# A minibinder at the surface of a family 28 glycosyl transferase

The target is a glycosyl transferase family 28 C-terminal domain-containing protein from Pseudomonadota.

Target sequence: MIFVAVGTQFPFDRMIEIIDQWAFERGVSDVVAQVGPSNFKSRAIKTYAYIDPLEFASFQRQAALLIGHAGMGTIIGALEMAKPLVIMPRLARFGEHRNDHQLATTQRFSNKPGIYVAKDKAEMFDLLDRRDELTGSGRDVSATATPQLLQALKDFIAKN

Starting binder sequence: SEREPTILMQFAKIMMNKLEDDRDENPGGDLNEIREKAKEQIKDQFKKDGLITPKIEKKLKKLKDKVLELMKAEWN

Modelled complex:
């Protein structure tokens, strides 16, 4: 199954609509999406405005592929679960954020194992069509500070 | 046993995302104020779900400071 998350603060209907269209056109039925405060009406995917944290973690563990906005917590979640992640950045020109800070995040992670970037519909369709070829990152990826951030967070939670 | 660490980890990830969003949506704002707004919104929803006990609430205060520390290091 594919698990999609846009967070709880802002909708990301441009991404959700792209994924819903793909699932509809390809006849894919095992897509679950947290869509946040959105009025989007899906044709093919199952949507939730809110998912409690225990169910959210369960979806992440069940998923063969994660899809999300380009937020740091989203990236950390994929590393924690050792799942392949496709990210799409929110863009200022679509009114999704005030600036393009998520675009910069995609550039930082575009060459990292287990992280895949889709900037538009064509790129998302290409990655989703090849989803069985996408792999999660290994535990020993040291090319960024992100694995160390995840470990520091795990250690803090376990200790405190 | 797995319930509490899972709840805290999910909260930390939500807070990371909200800290990034609030920083950029409020460029002249106080990062501490932005973090408190994000934490409060999520805490209210978790309380409605019965996931925030007094023990977890105490840990969330410490977790907030740790998440900010880690995010500041990531941004530099």
């Amino acid at each position: 199954m594919i698990f999609v998350a846009v967070g709880t603060q802002f909708p990301f209907d441009r991404m959700i609509e792209i994924i819903d269209q793909w699932a509809f056109e390809r006849g894919v039925s095992d897509v679950v999406a947290q869509v946040g405060p959105s009025n989007f009406k899906s044709r093919a995917i199952k949507t939730y405005a809110y998912i409690d944290p225990l169910e959210f973690a369960s979806f992440q563990r069940q998923a063969a592929l994660l899809i999300g906005h380009a937020g740091m917590g989203t990236i950390i979640g994929a590393l924690e679960m050792a799942k392949p992640l496709v990210i799409m950045p929110r863009l200022a020109r679509f009114g999704e954020h005030r600036n393009d800070h998520q675009l910069a995040t995609t550039q930082r992670f575009s060459n990292k194992p287990g992280i895949y970037v889709a900037k538009d519909k064509a790129e998302m369709f290409d990655l989703l069509d090849r989803r069985d070829e996408l792999t999660g990152s290994g535990r020993d990826v040291s090319a960024t500070a992100t694995p160390q951030l995840l470990q520091a967070l795990k250690d803090f939670i376990a200790k405190n | 046993s797995e319930r509490e660490p899972t709840i805290l980890m999910q909260f930390a990830k939500i807070m990371m995302n909200k800290l990034e969003d609030d920083r950029d949506e409020n460029p002249g704002g106080d990062l501490n104020e932005i973090r408190e707004k994000a934490k409060e919104q999520i805490k209210d929803q978790f309380k409605k779900d019965g996931l925030i006990t007094p023990k977890i609430e105490k840990k969330l205060k410490k977790l907030k400071d740790k998440v900010l520390e880690l995010m500041k290091a990531e941004w530099n």

All structures and outcomes here are computed, so each comparison reflects a predicted interface and no measured affinity.

## Helix 1 and the target residues along it

The first design changes binder Glu25 to Lys, at the end of helix 1, and scores about level with the start. The glutamate rests against target His97 and Arg98, whereas the lysine finds no lasting partner. Since both the contacts and the negative charge can go without evident cost, this position probably contributes little. The replacement is not kept.

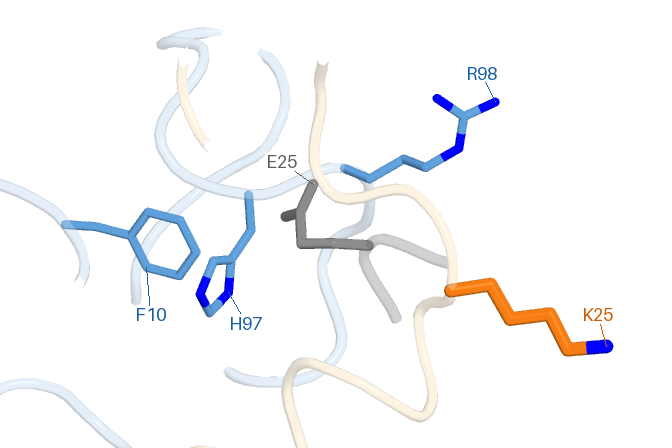
Binder Glu25 to Lys, with the old side chain in gray, the new one in orange, and target Phe10, His97 and Arg98 in blue. Dashes in these pictures mark polar contacts in a single prediction; the discussion ignores those that don't recur across predictions.

With Met9 to Tyr, Asp24 to Leu and Glu25 to Thr together in binder helix 1, predicted binding is weaker than at the start. The tyrosine keeps most of the methionine's neighbours, exchanging target Lys154 for Leu150, and the threonine only grazes the target. Leu24 still meets target His101, but its hydrocarbon side chain cannot reproduce the aspartate's hydrogen bonds to that residue and Asn99. Their loss is a plausible cause, although this design cannot separate the three replacements.

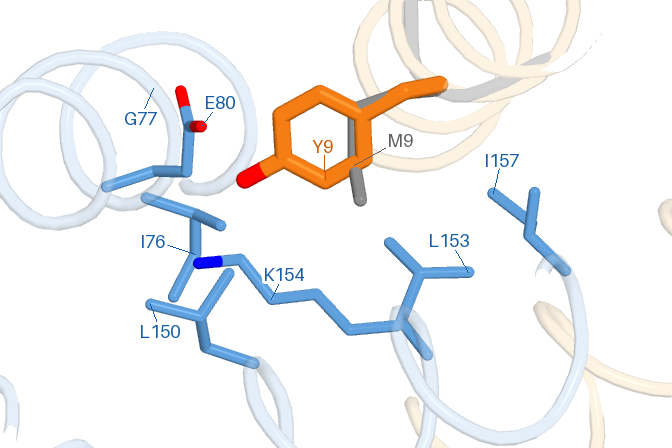
Binder Met9 to Tyr, with target residues including Glu80, Leu150, Leu153, Lys154 and Ile157.

Changing binder Glu20 to Arg on its own is expected to reduce affinity. The glutamate lies against target Met72 and hydrogen-bonds to its backbone. The arginine instead touches target Ala145, and the whole binder shifts, with its Gln10 leaving target Pro53 and bonding to Arg61. A carboxylate can accept a hydrogen bond from a backbone amide, while arginine's side chain is a donor, so Glu20 probably helps hold helix 1 in register.

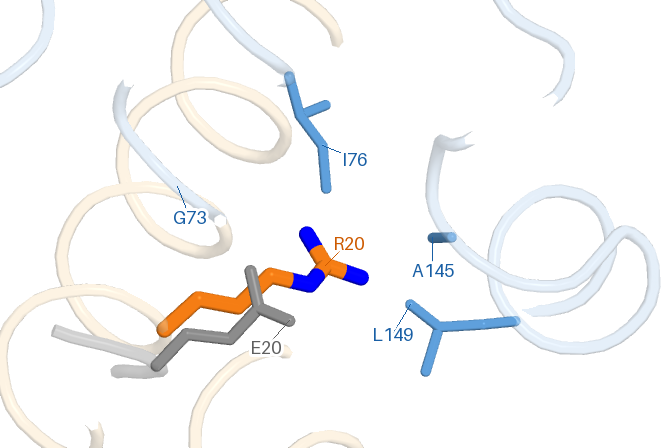
Binder Glu20 to Arg near target Gly73, Ile76, Ala145 and Leu149, with the old binder laid onto the new pose.

Binder Met16 to Ala, one turn earlier, leaves predicted binding about the same. Methionine reaches target Gly73, Ile76 and Leu149, while alanine only brushes the first two. Binder Asn17 also loses its hydrogen bond to target Thr74. Despite its central location, the long side chain appears dispensable, and the starting sequence remains the best design so far.

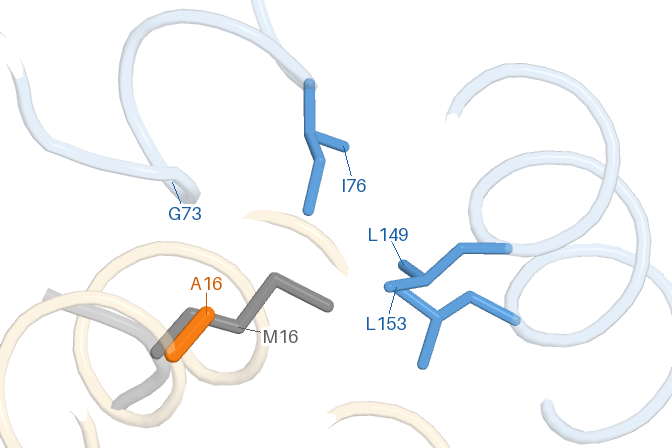
Binder Met16 to Ala beside target Gly73, Ile76, Leu149 and Leu153.

The next design combines Asn17 to Lys and Glu20 to Met in binder helix 1 with Met71 to Ile in helix 3, and it scores far below the start. Asn17 hydrogen-bonds to target His69 and Thr74 and to the backbone of Met72 and Gly73, whereas the lysine merely touches Gly73. Binder Met20 lies against target Met72 and Ile76 without the glutamate's backbone bond, and binder Ile71 hardly reaches the target. Asparagine's compact amide can both donate and accept hydrogen bonds, which suits this glycine-rich stretch. Dismantling the polar network probably explains much of the drop, though no single replacement can be blamed.

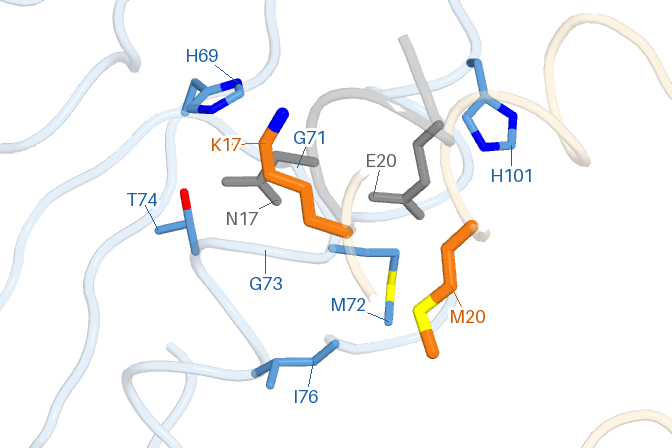
Binder Asn17 to Lys and Glu20 to Met, with target residues including His69, Met72, Gly73, Thr74 and Ile76.

Binder Met9 to Gln is expected to make little difference to affinity. Methionine spans target Glu80, Leu153, Lys154 and Ile157, and the more polar glutamine retains only Ile157. A new hydrogen bond from binder Asp21 to target Gln9 may compensate, or the methionine's packing may simply matter little. The starting sequence stays in place.

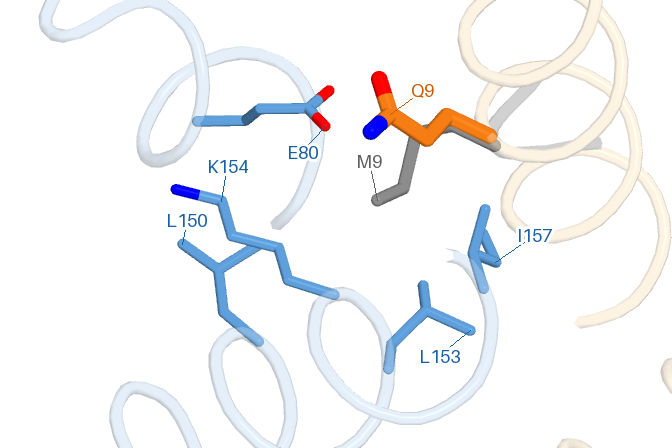
Binder Met9 to Gln near target Glu80, Leu150, Leu153, Lys154 and Ile157.

A design carrying Ala12 to Pro, Lys13 to Leu and Glu20 to Gln, all in helix 1, is expected to be a much weaker binder than the start. It cannot be placed reliably on the target, so its contacts are unknown. Beforehand, binder Ala12 touches target Leu153, and binder Lys13 forms a salt bridge with target Glu80. Proline lacks the amide hydrogen needed within a helix and is a natural suspect, but the two lost charges could also contribute.

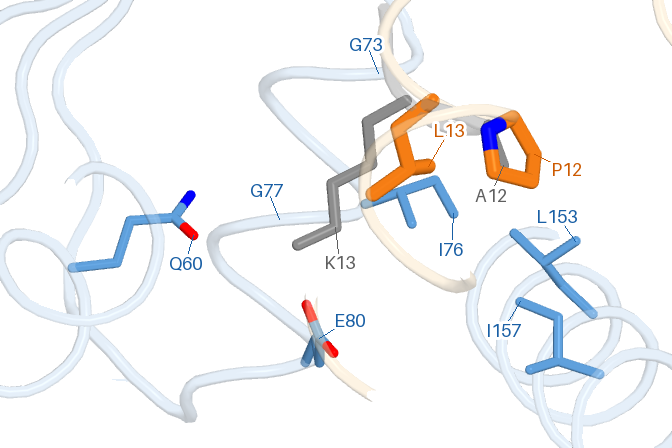
Binder Lys13 to Leu and Ala12 to Pro, laid onto the earlier pose near target Gly73, Gly77, Glu80 and Leu153.

When the only replacement is binder Lys13 to Tyr, predicted binding is stronger than at the start. Tyrosine gives up the salt bridge to target Glu80, keeps the contacts with Gly73 and Gly77, and adds Ile76. Glycines leave a shallow, open patch on a helix, and a flat aromatic ring plausibly covers it better than a slender lysine does. Elsewhere, binder Glu20 and Asp21 gain hydrogen bonds to target Thr105 and Gln9, respectively. This becomes the best design so far, and Tyr13 is carried forward.

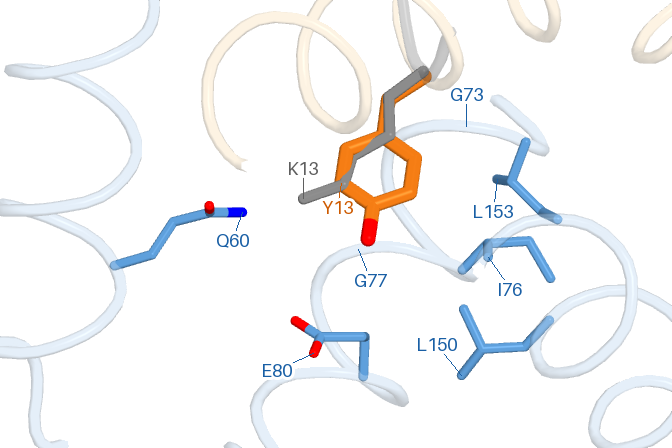
Binder Lys13 to Tyr, with target residues including Gly73, Ile76, Gly77 and Glu80.

## Around target Arg108 and Arg98

Glu20 to Arg, Ala38 to Gln and Glu74 to Leu, one in each binder helix, give a design that scores far below the Tyr13 design. No dependable model of its complex emerges. In the parent, Glu20 bonds to target Met72 and Thr105, Ala38 touches target Pro37, and Glu74 pairs with target Arg108. Arginine at position 20 is already unfavourable alone in the starting sequence, and removing the salt bridge or crowding Pro37 may add to the damage.

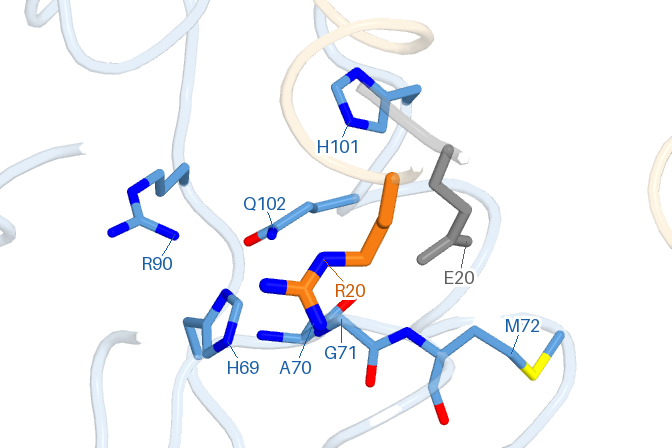
Binder Glu20 to Arg, laid onto the earlier pose near target His69, Met72, Arg90 and His101.

In the loop after binder helix 1, Asn26 to His scores about the same as the best design so far. Both side chains lean on target Arg98, so this peripheral contact seems to accept either an amide or a small polar ring. Asn26 is retained.

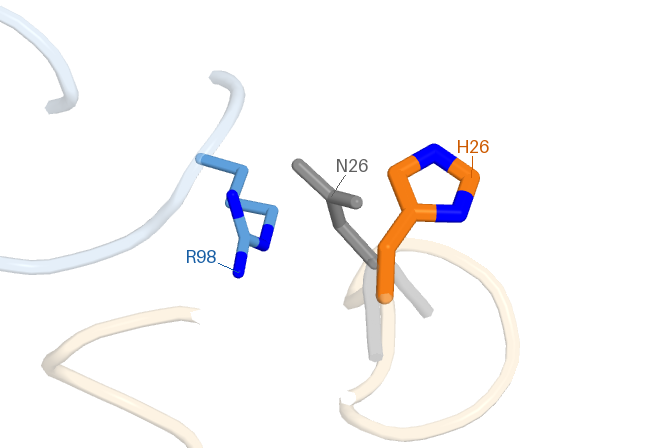
Binder Asn26 to His beside target Arg98.

Returning binder Tyr13 to Lys, along with Arg23 to His and Glu74 to Ile, is expected to reduce affinity. The lysine recovers its salt bridge with target Glu80 but loses Ile76, and neither residue at binder position 23 has a steady partner. Binder Ile74 still touches target Leu149 but cannot pair with Arg108. The result agrees with the earlier preference for tyrosine over lysine, so the separate cost of losing Glu74 remains unknown. The Tyr13 design stands.

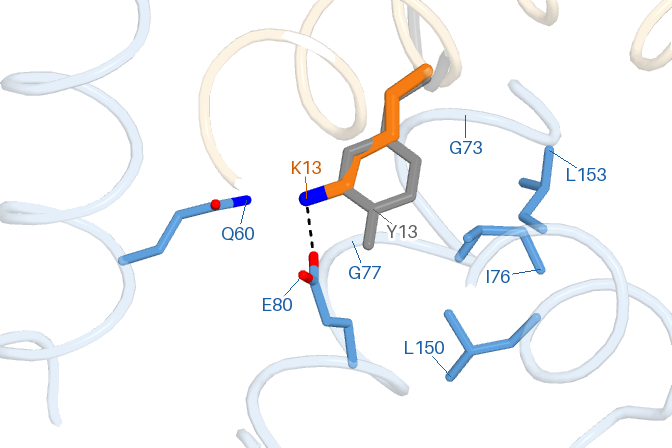
Binder Tyr13 to Lys, with target residues including Gly73, Ile76, Gly77 and Glu80.

## Helices 2 and 3 at the margins of the interface

Binder Arg35 to Leu, in helix 2, scores above the best design so far. The arginine lies against target Gln9 and Phe10, whereas the leucine makes no persistent contact. Binder Lys18 now hydrogen-bonds to target Gln9, binder Asp24 bonds to target Asn99 through its backbone in place of its side chain, and binder Asn17 loses its bond to target His69. Removing the arginine may give Lys18 better access, but these mixed changes offer no firm explanation. Leu35 is carried forward with Tyr13.

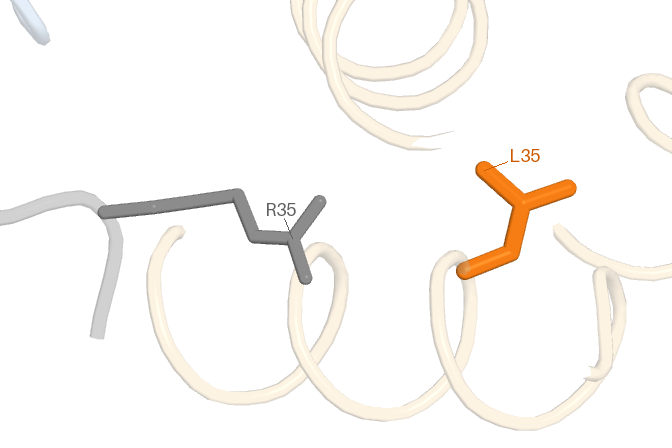
Binder Arg35 to Leu, with the old binder laid onto the new pose and no target residue close enough to be drawn.

Adding Leu60 to Met in binder helix 3 is expected to enhance affinity. Neither side chain steadily touches the target. Elsewhere, binder Asp49 and Leu51 gain contacts with target Asp52 and Leu54, while binder Phe11 and Phe46 lose theirs with target Pro53 and Tyr50. The flexible methionine may alter how the helices settle together, but any such effect is indirect. Met60 joins the best design so far.

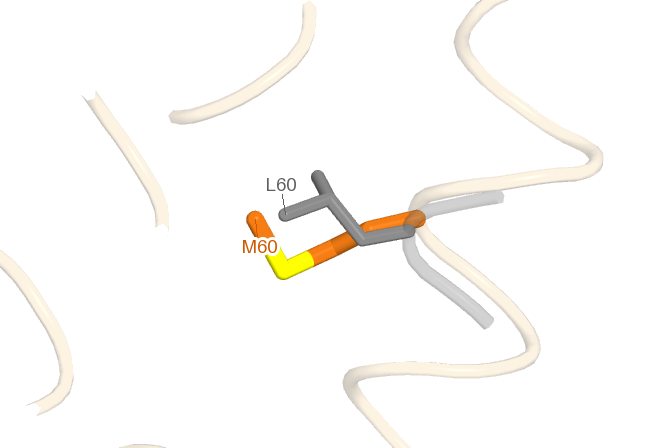
Binder Leu60 to Met, with no target residue close enough to be drawn.

Predicted binding is essentially unchanged by binder Ala73 to Asp, further along helix 3. The position has no regular contact with the target before or after, which probably explains why an added charge is tolerated. The replacement is not adopted.

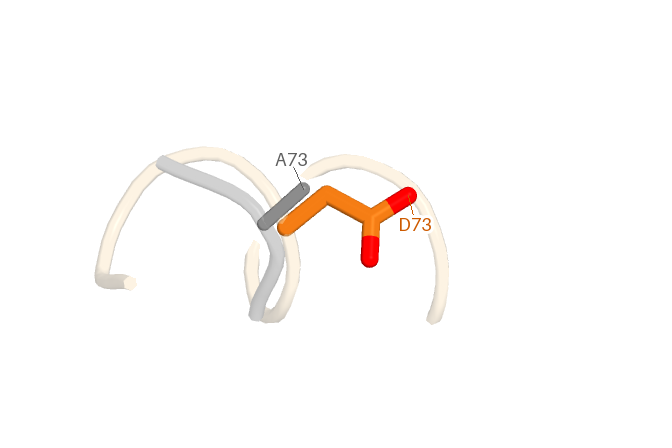
Binder Ala73 to Asp, with no target residue near enough to appear.

The design with Ile34 to Met, Leu35 to Lys and Lys39 to Gln in binder helix 2 is superior by the score to the best design so far. None of these positions holds a steady contact with the target in either version, so the contacts do not explain the gain. Leucine is evidently not required at position 35, and a positive charge is acceptable there in this setting. All three replacements are carried forward, with their individual contributions unknown.

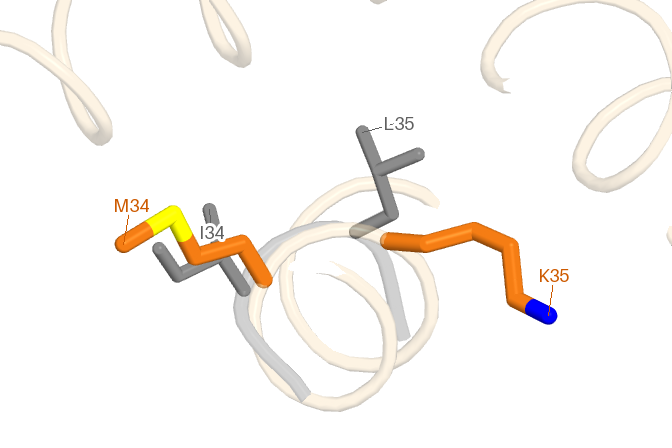
Binder Ile34 to Met and Leu35 to Lys, with no target residue close enough to be shown.

## The contact faces of helices 1 and 3

Predicted binding becomes far weaker when binder Ile7 to Val, Asp24 to Arg and Glu74 to Arg are added to the best design so far. The variant's position on the target is too uncertain to assign contacts. In the parent, Ile7 rests on target Leu54, Asp24 hydrogen-bonds to target Asn99, and Glu74 pairs with target Arg108. An arginine at position 74 would face a like charge, and one at position 24 would put a long cation where a short acid fits. These reversals seem likelier causes than the modest trimming of Ile7, though none is tested alone.

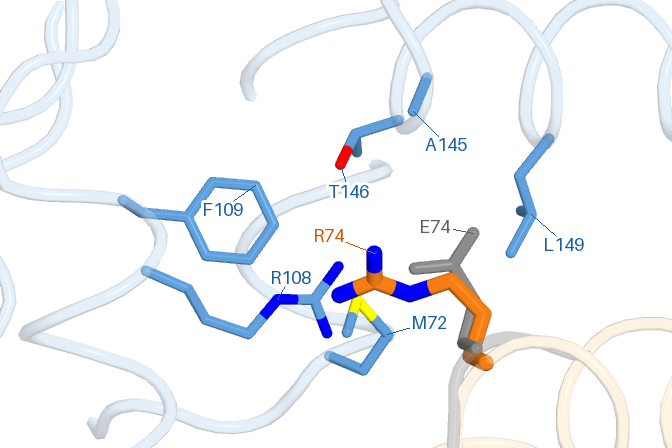
Binder Glu74 to Arg, laid onto the earlier pose near target Met72, Arg108, Phe109 and Leu149.

A design combining binder Tyr13 to Arg, Lys18 to Arg and Leu63 to Ile scores on a par with the best design so far. Arg13 keeps target Gly73 and reaches Phe56 in place of Ile76 and Gly77. Arg18 preserves the hydrogen bond to target Gln9, and Ile63 preserves the packing against target Phe156 and Ile157. Arginine's flat guanidinium group may stand in for the tyrosine ring, although the other replacements could be masking a loss. The set is not kept.

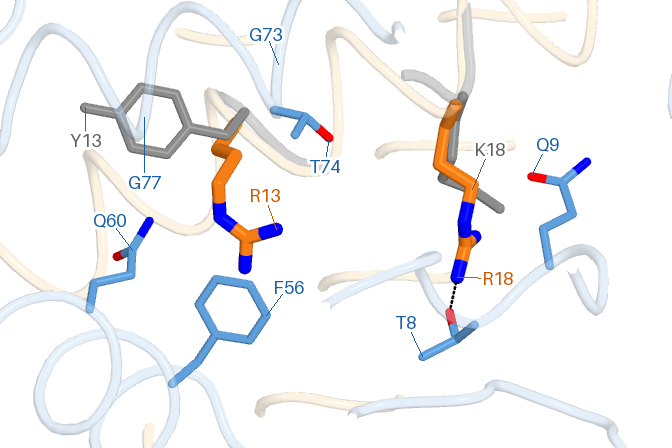
Binder Tyr13 to Arg and Lys18 to Arg, with target residues including Gln9, Phe56, Gly73 and Gly77.

## The interface as a whole

The best design overall differs from the start by Lys13 to Tyr, Ile34 to Met, Arg35 to Lys, Lys39 to Gln and Leu60 to Met. It is expected to be a much stronger binder, and its interface is modelled with confidence.

Final binder sequence: SEREPTILMQFAYIMMNKLEDDRDENPGGDLNEMKEKAQEQIKDQFKKDGLITPKIEKKMKKLKDKVLELMKAEWN

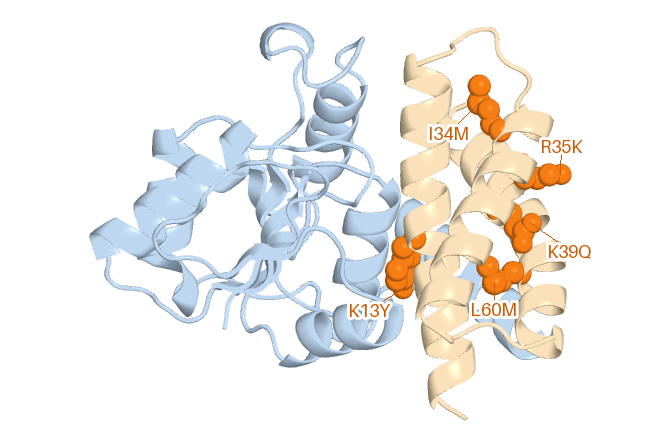
The final complex, with the target in pale blue, the binder in pale orange and the side chains that differ from the start as orange spheres.

The predictions favor a binder whose helix 1 brings compact polar groups to the target stretch from His69 to Thr74, with an amide at position 17 and a carboxylate at position 20. Next to them, tyrosine is preferred to lysine at position 13, over target Gly73, Ile76 and Gly77, and arginine may also serve. The best design keeps Asp21 at target His97, Asp24 at target Asn99 and Glu74 at target Arg108, although none of these acids is tested alone. A hydrogen-bond donor at position 18 reaches target Gln9.

Nonpolar packing flanks this centre. Binder Ile7, Phe46 and Leu51 cover target Pro53 and Leu54, while binder Leu8, Ala12, Leu63 and Leu70 meet the target helix running from Leu149 to Ile157. Binder positions 9, 16, 25, 26 and 73 each tolerate the single replacement tried, and changes outside the contact surface, as at position 60, can strengthen predicted binding.

The predictions disfavor arginine at binder position 20. On the less direct evidence of combined replacements, they also argue against stripping hydrogen bonds from positions 17, 20 and 24, placing proline within helix 1, and removing or reversing the negative charge that faces target Arg108.